Fitting a nanobody to a helical face of a RelE/ParE family toxin

An exposed helix poses an awkward chemical problem. Its nonpolar side chains offer surface to bury, but they lie among hydroxyl groups and charges that give up water reluctantly, and a binder has to accommodate both. The site considered here is such a mixed surface, with neighbouring loops, on a type II toxin-antitoxin system RelE/ParE family toxin from Streptomycetaceae. The binder is a nanobody. Every structure and outcome described here is computed, and none comes from a measurement.

Target sequence: MSGFDDAPDHEDGEDDPIVLSPQVEEFLDDPSTPAEVFSAVVAFLVDLRENPFPHLSMPVPGRPGMHSAPLRRDVGLVEYAVDEEADPPRVYVSRILRAD

Starting nanobody: QVQLQESGGGLVQAGGSLRLSCTTSGRTSSTILDSWFRQAPGEEREFVGAIVPALGATYYADSVKGRFTISRDNAKNTFYLQMNSLKTEDTAVYYCAAADYILDFEEEDFDYWGQGTQVTVSS

Here is the predicted structure of the unmutated complex.
């Protein structure tokens, strides 16, 4: 289960409820990503900081505690887990799955 | 009310560098996307690049990737466009912009605009 290590370097700060896996961090740094895909991902991540329970999330089969949610315009899915025992809830974003 | 002001425009030779600044005021926590656009004479305003301050993530138009860099200084309420390896095709009025929502990086998706600063790249 990636993304559940101790707080990574400095970018996730103590106030940030979102913890990004290395795969997601590499995605955000990839200059070859199409604009439509990039914007959908960052919009989802910003929304997730405000509300970690999106309406369209579904359990990931065979992976207890993991959820997925669709990105807008069907460009992919985001896989994540929520620690509801934390206050505020903490979200571990593990993977971006592109539709292409 | 969010207000944006560009500075740093001017005349520069091709191959040169220039740094633009956008100073912001009236920013609230709801303003989540900062961007640069440009408009050459007779053309539509086009996206140059953006930064998402909460994530530190940046994105660039293909025409400027590898040459332009966006950064932000939260303490000064200022974000920057560092332009390197400038070409005559980069000649335009440059605008900073900001948005309360992240949509598709189109001109219509931005809520707040500066008045523009001229960059002229001579051969």
């Amino acid at each position: 289960m990636s993304g559940f290590d101790d707080a990574p370097d400095h970018e996730d700060g103590e106030d940030d409820p979102i913890v990004l896996s290395p795969q997601v961090e590499e995605f955000l740094d990839d200059p070859s990503t199409p604009a439509e895909v990039f914007s959908a991902v960052v919009a989802f991540l910003v929304d997730l900081r405000e509300n970690p329970f999106p309406h369209l999330s579904m359990p990931v089969p065979g992976r207890p505690g993991m959820h997925s949610a669709p990105l807008r315009r069907d460009v992919g899915l985001v896989e994540y887990a929520v620690d509801e025992e934390a206050d505020p809830p903490r979200v571990y974003v593990s993977r971006i799955l592109r539709a292409d | 009310q969010v207000q944006l002001q560009e500075s740093g425009g001017g005349l520069v030779q091709a191959g040169g560098s220039l740094r633009l600044s956008c100073t912001t005021s009236g920013r609230t926590s709801s303003t989540i996307l900062d961007s640069w656009f440009r408009q050459a004479p007779g053309e539509e305003r086009e996206f140059v690049g953006a930064i998402v301050p909460a994530l530190g993530a940046t994105y660039y138009a293909d025409s400027v990737k590898g040459r332009f860099t966006i950064s932000r200084d939260n303490a000064k309420n200022t974000f920057y466009l560092q332009m390197n390896s400038l070409k005559t095709e980069d000649t335009a009025v440059y605008y900073c912009a900001a948005a309360d929502y992240i949509l598709d990086f189109e001109e219509e998706d931005f809520d707040y605009w500066g008045q523009g600063t001229q960059v002229t790249v001579s051969s």

Residues are numbered sequentially along each chain, without an antibody numbering scheme. The nanobody's CDR2 and CDR3 loops cover the target's helical stretch from Ala35 to Arg49, and CDR3 also reaches the target's loop residues Arg72 and Arg73. Each variant is made from the baseline, the best design so far, and is compared with it.

The first variant changes Thr58 to Tyr in the nanobody's CDR2, where the threonine lightly brushes target Leu28 and Phe38. The predicted effect is strongly negative. The variant cannot be placed reliably on the target, so its contacts are unknown. A light contact need not mean spare room, and the ring may simply be too large.

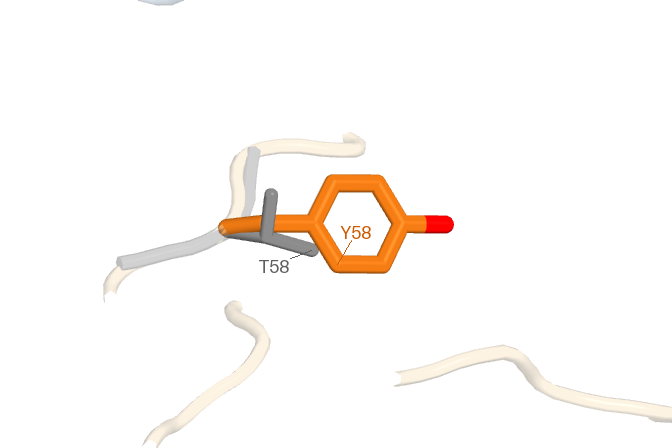
Thr58 to Tyr is overlaid on the baseline pose, with the old side chain gray and the new one orange; target residues, blue in close-ups, are too distant to be drawn here. These views use one predicted model apiece and draw its polar contacts as dashes; the text goes by what most predictions agree on, which may be fewer bonds.

Val52 to Gln alters a CDR2 residue that rests against target Val42. This variant is predicted to bind far more weakly, and no dependable complex emerges. Glutamine is longer than valine, and its amide probably suits this close, nonpolar contact poorly.

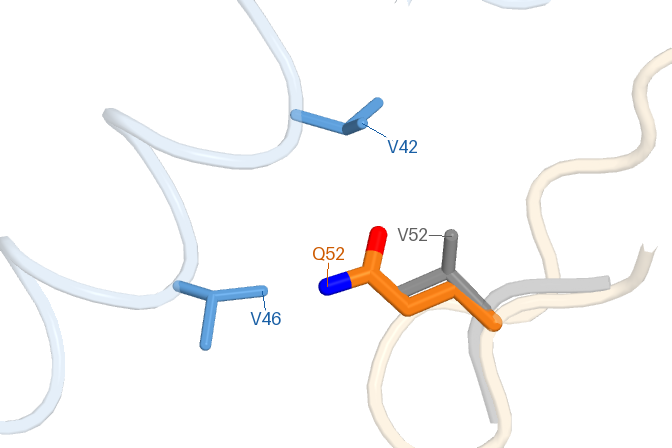
Val52 to Gln is overlaid on the baseline pose beside target Val42 and Val46.

In CDR3, Phe105 to Leu replaces a ring that lies against target Phe38 and Ser39. The variant underperforms badly in silico, with no settled binding geometry. Leucine is also hydrophobic, which suggests that the size and flatness of the ring matter too.

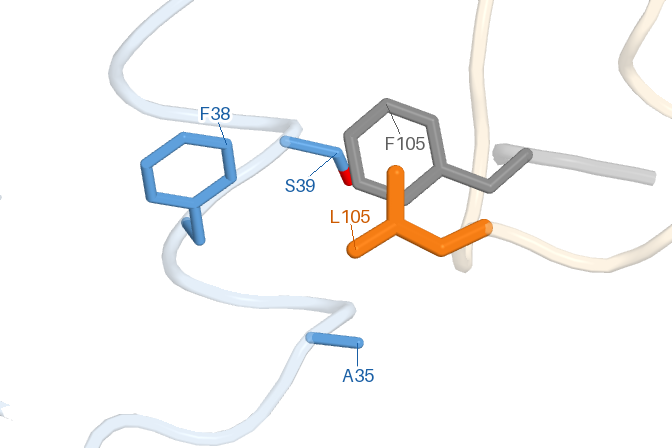
Phe105 to Leu is shown with target Ala35, Phe38 and Ser39.

Ile102 to Thr changes another CDR3 residue, whose side chain meets target Val42 and Ala43 while its backbone hydrogen-bonds to Arg72. The result is a much poorer predicted binder whose position on the target is uncertain. Threonine keeps the branched shape but is shorter and carries a hydroxyl, so it likely covers the nonpolar patch less well.

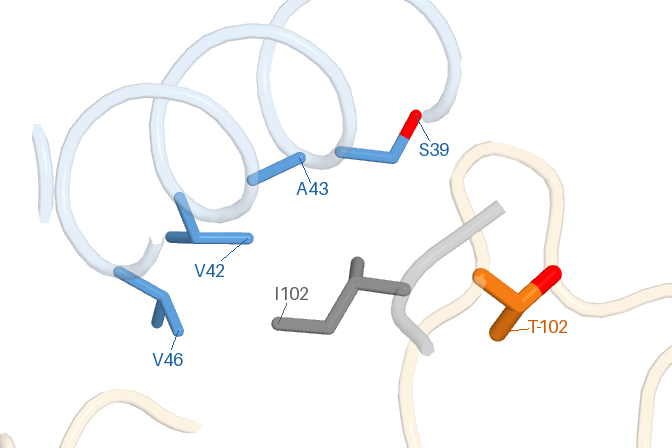
Ile102 to Thr is overlaid on the baseline pose with target Ser39, Val42, Ala43 and Val46.

Tyr59 to Leu replaces a CDR2 residue that hydrogen-bonds to the backbone of target Thr33 and Ala35 and leans against Ala35 and Phe38. The substitution is computed to be unfavorable, and the new contacts cannot be assigned with confidence. Leucine has neither a ring nor a hydroxyl, so it probably cannot combine packing with hydrogen bonding as tyrosine does.

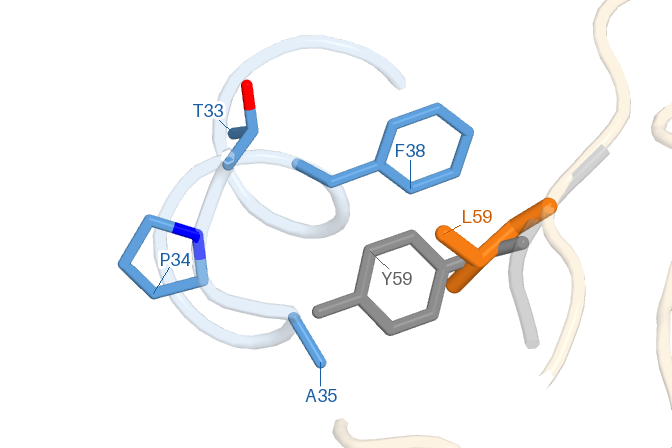
Tyr59 to Leu appears with target Thr33, Pro34, Ala35 and Phe38.

Tyr101 to Arg alters a CDR3 residue that has no persistent contact with the target. This variant is a better predicted binder and becomes the baseline. The arginine finds no lasting partner either, so contacts do not explain the gain. Long-range attraction to a target rich in acidic residues is one possibility.

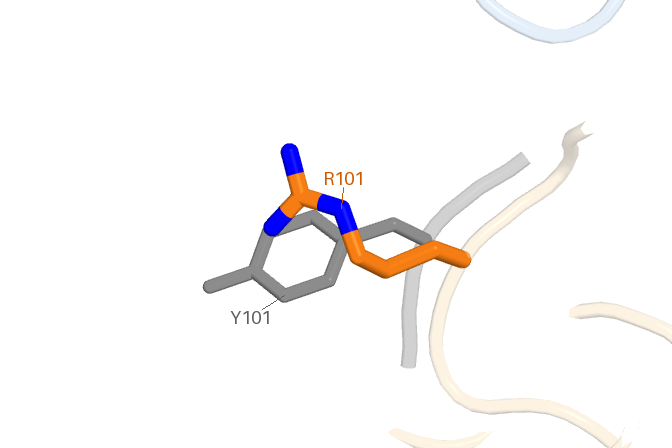
Tyr101 to Arg is shown with no target residue near enough to be drawn.

Gly56 to Ser adds a side chain at a CDR2 position that makes no regular contact with the target. The predicted effect is positive, and Ser56 joins Arg101 in the baseline. The serine only grazes target Asp12, which seems too little to account for the result. It may also help by making the loop less flexible than glycine does.

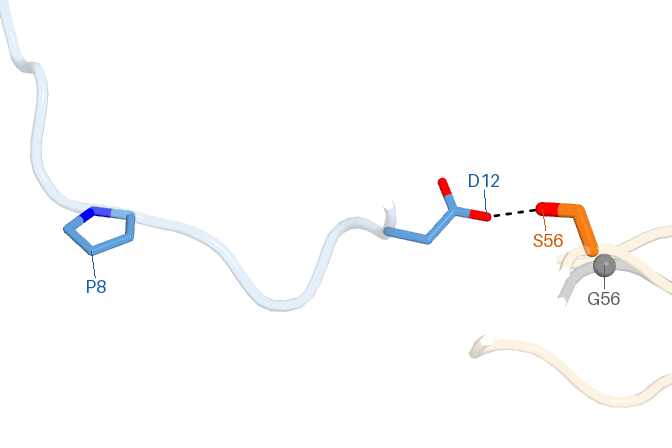
Gly56 to Ser is shown near target Pro8 and Asp12.

Nearby in CDR2, Ala54 to Lys lengthens a side chain that sits against target Arg49. The variant is predicted to bind more weakly, so alanine stays. Lysine still contacts Arg49, and bringing two positive groups together is a plausible cost, as is the extra bulk.

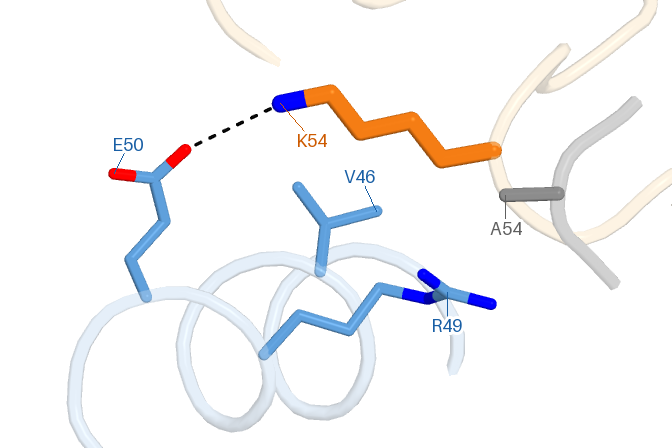
Ala54 to Lys appears with target Val46, Arg49 and Glu50.

Ala57 to Pro changes a CDR2 residue in glancing contact with target Leu28, Phe38 and Val42. This is computed to be highly unfavorable, leaving no trustworthy model of the complex. Proline adds bulk, restricts the backbone and removes its amide hydrogen, any of which could disturb the fit of the loop.

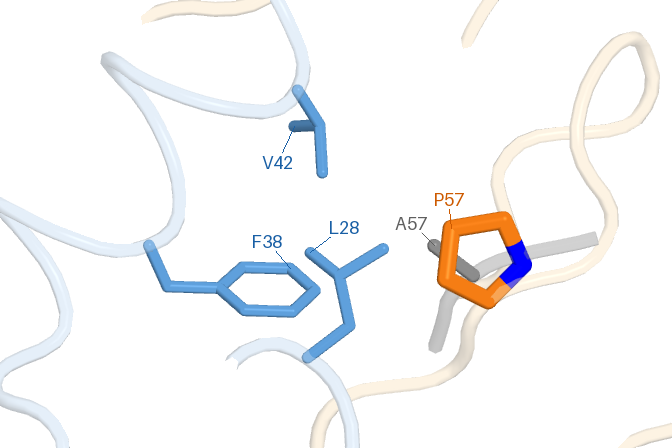
Ala57 to Pro is shown with target Leu28, Phe38 and Val42.

Ala57 to Leu puts a larger hydrophobic group in place of the same methyl, beside target Leu28, Phe38 and Val42. It underperforms the baseline by a wide margin in silico, and its placement is unresolved. Leucine lacks the backbone restrictions of proline, so crowding becomes the likelier shared explanation.

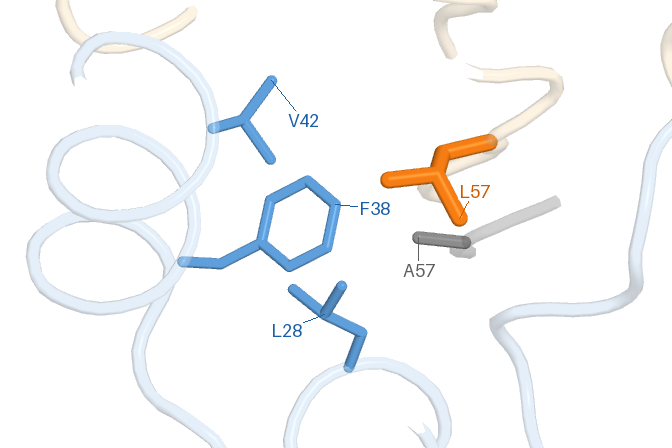
Ala57 to Leu is shown with target Leu28, Phe38 and Val42.

Ala57 to Ile presents those lightly touched target residues with a side chain that branches closer to the backbone. Predicted binding is much weaker, again without a reliable complex. Taken together, proline, leucine and isoleucine suggest a space that admits alanine and little more, however hydrophobic its lining.

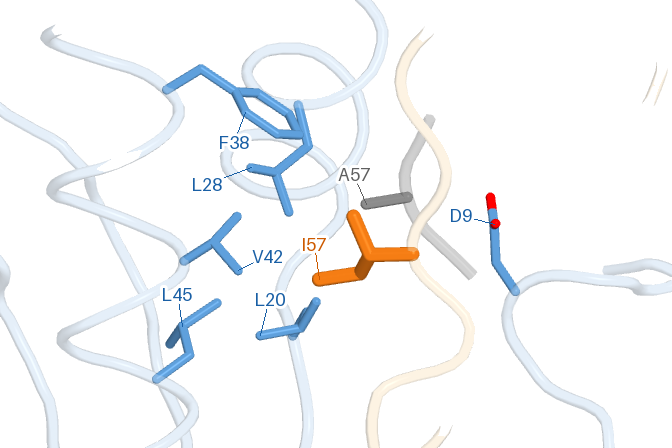
Ala57 to Ile appears among target Asp9, Leu20, Leu28, Phe38, Val42 and Leu45.

Val52 to Leu extends the CDR2 side chain that meets target Val42 by one carbon. The predicted effect is large and negative, and no clear binding mode is found. Since polar glutamine and nonpolar leucine both fare badly, the compact shape of valine is probably what this position needs.

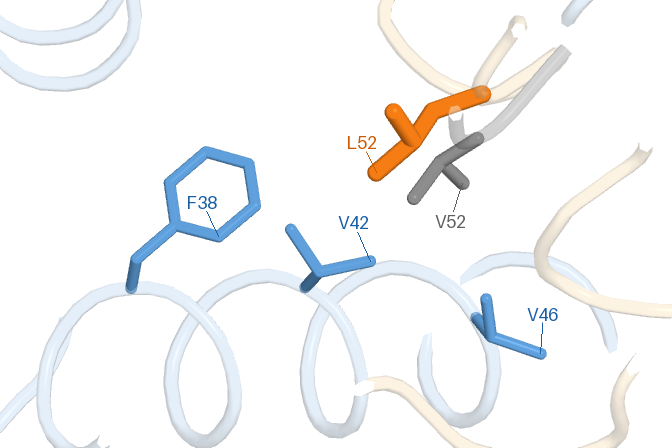
Val52 to Leu is shown with target Phe38, Val42 and Val46.

Leu55 to Ile moves the branch point of a CDR2 side chain that spans target Val42, Leu45 and Val46. The variant is a far poorer predicted binder. Isoleucine still meets Val42 and Leu45 but loses Val46, and the nanobody's Ala54 loses its contact with target Arg49. Branching next to the backbone may shift the loop, so that even an isomer can unseat a neighbour.

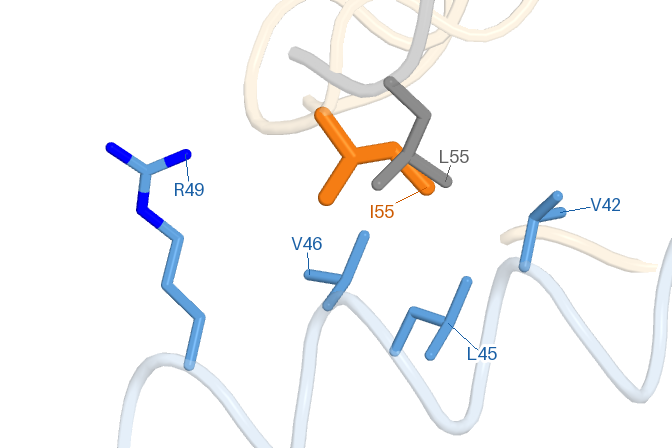
Leu55 to Ile appears with target Val42, Leu45, Val46 and Arg49.

Phe105 to Trp enlarges the CDR3 ring that lies against target Phe38 and Ser39. The change is computed to be very unfavorable, and the nanobody has no well-defined position. With leucine also disfavored, the site seems to select a particular shape, and aromatic character alone does not appear to be enough.

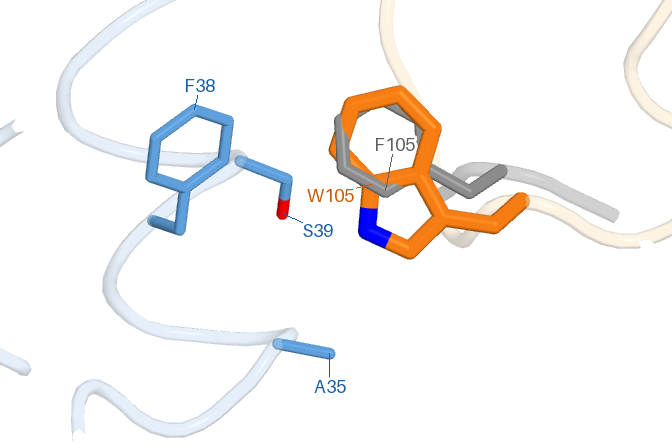
Phe105 to Trp is shown with target Ala35, Phe38 and Ser39.

In CDR1, Ile32 to Glu puts a charge where isoleucine contacts target Val46. This variant outperforms the baseline in silico, and Glu32 is carried forward with Ser56 and Arg101. Glutamate keeps the Val46 contact, although it lies near the like charges of target Asp47 and Glu50. Elsewhere, the nanobody's Ile102 now reaches target Val46, and its Phe105 reaches target Ala35. The gain may come from a small reseating of the nanobody, since the local charges would argue against it.

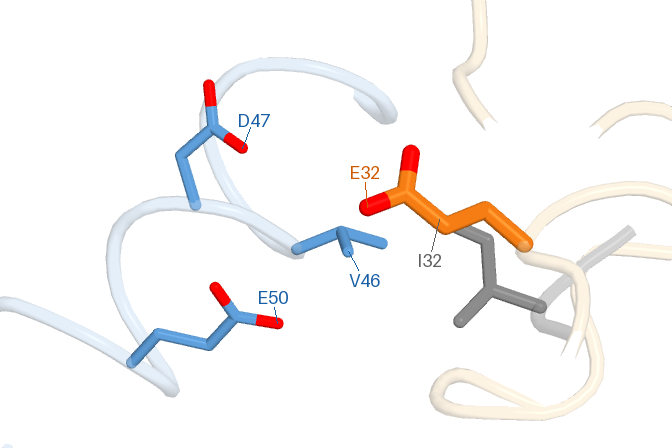
Ile32 to Glu appears with target Val46, Asp47 and Glu50.

Phe105 to Pro replaces the CDR3 ring that now covers target Ala35, Phe38 and Ser39. The variant is predicted to bind much more weakly, and its contacts cannot be established. Proline presumably falls short of that surface and may also bend the loop.

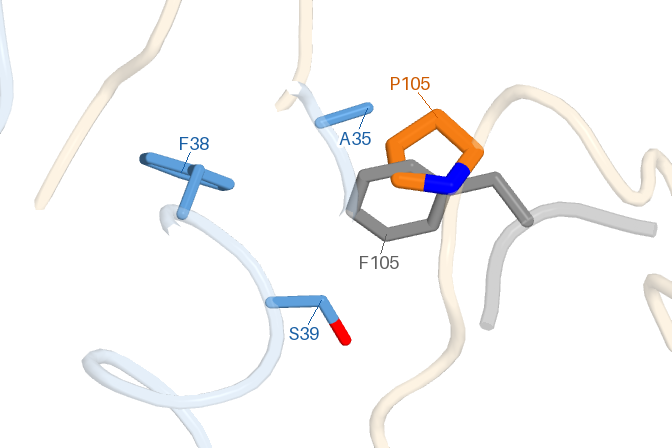
Phe105 to Pro is shown with target Ala35, Phe38 and Ser39.

Glu32 to Lys reverses the charge of the CDR1 residue that touches target Val46 near Asp47 and Glu50. Predicted binding is essentially unchanged, and the baseline keeps glutamate. Lysine retains the Val46 contact and forms a salt bridge with Glu50. A salt bridge at a protein surface often does little more than repay the cost of displacing water, which may be why the sign of the charge matters so little here.

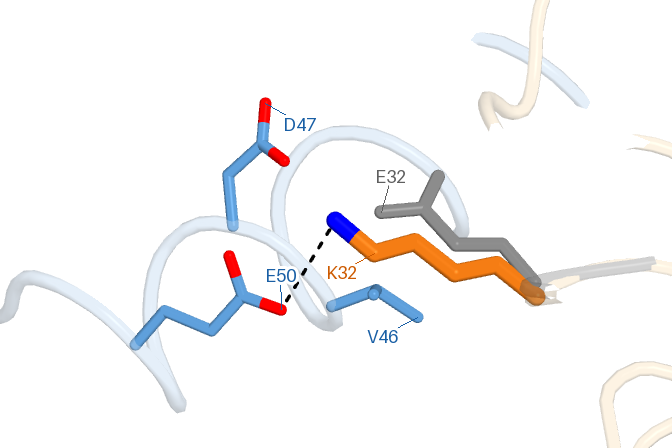
Glu32 to Lys appears with target Val46, Asp47 and Glu50.

Phe105 to Tyr adds a hydroxyl to the CDR3 ring resting on target Ala35, Phe38 and Ser39. The predicted effect is sharply negative, with no convincing bound arrangement. The tip of the ring may have neither room nor a hydrogen-bonding partner for the added group.

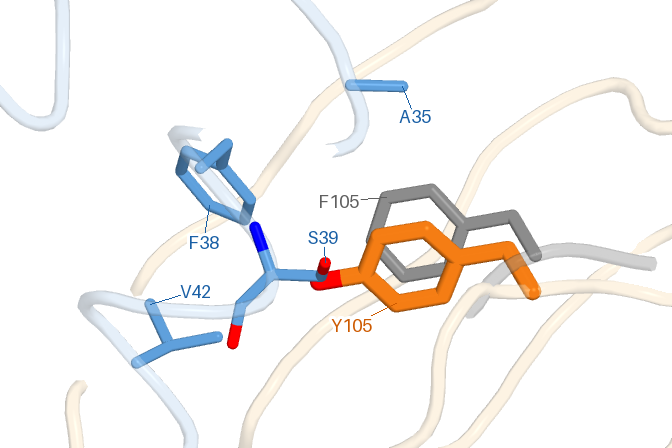
Phe105 to Tyr is overlaid on the baseline pose with target Ala35, Phe38, Ser39 and Val42.

Phe105 to Glu exchanges the same ring, against target Ala35, Phe38 and Ser39, for a flexible acidic side chain. The variant underperforms severely in silico and cannot be positioned with confidence. It probably loses the packing of the ring while bringing a charge to a largely nonpolar spot.

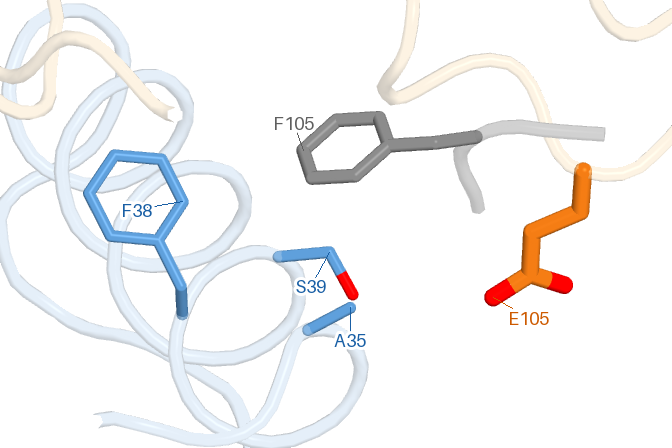
Phe105 to Glu is overlaid on the baseline pose with target Ala35, Phe38 and Ser39.

The best design overall carries Ile32 to Glu, Gly56 to Ser and Tyr101 to Arg. It is a far better predicted binder than the starting nanobody, and its interface is modelled with confidence.

Final nanobody: QVQLQESGGGLVQAGGSLRLSCTTSGRTSSTELDSWFRQAPGEEREFVGAIVPALSATYYADSVKGRFTISRDNAKNTFYLQMNSLKTEDTAVYYCAAADRILDFEEEDFDYWGQGTQVTVSS

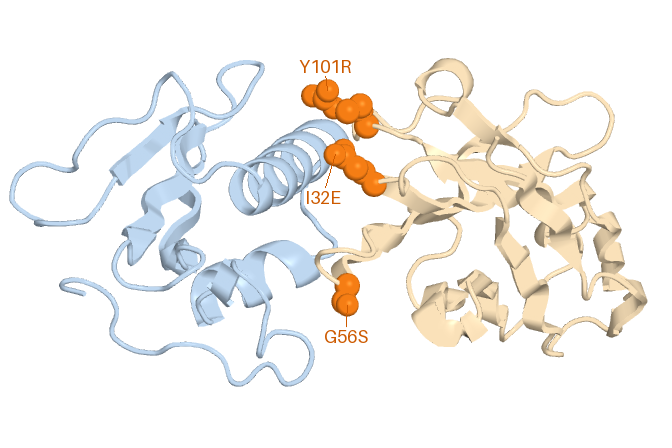
The whole final complex is shown with the target pale blue, the nanobody pale orange and the side chains that differ from the start as orange spheres.

For this target, the predictions favor a closely fitted nonpolar core. On the binder, that means Phe105 against target Ala35, Phe38 and Ser39; Ile102 against Val42, Ala43 and Val46; Leu55 against Val42, Leu45 and Val46; and a compact Val52 against Val42. They also favor the binder's Tyr59, which combines packing with hydrogen bonds to the target backbone, and small residues at Ala54, Ala57 and Thr58.

Polar contacts surround that core in the final model. The backbones of the binder's Ile102 and Leu103 hydrogen-bond to target Arg72, and that of Leu103 also to Ser39. The binder's Asp104 hydrogen-bonds to target Ser39 and forms salt bridges with Arg72 and Arg73, while its framework Lys65 bonds to the backbone of target Pro31. Binder positions 65, 103 and 104 are not varied here, so their importance is inferred from the structure alone.

The predicted gains lie outside the core, with a long charged residue of either sign at binder position 32, serine at 56 and arginine at 101. The predictions argue against added bulk at 52, 57 or 58, lysine at 54 beside target Arg49, and polar replacements in the core. They also disfavor core substitutions that look conservative, such as Leu55 to Ile or Phe105 to Tyr, which suggests that this helix demands a match in shape as well as in chemistry.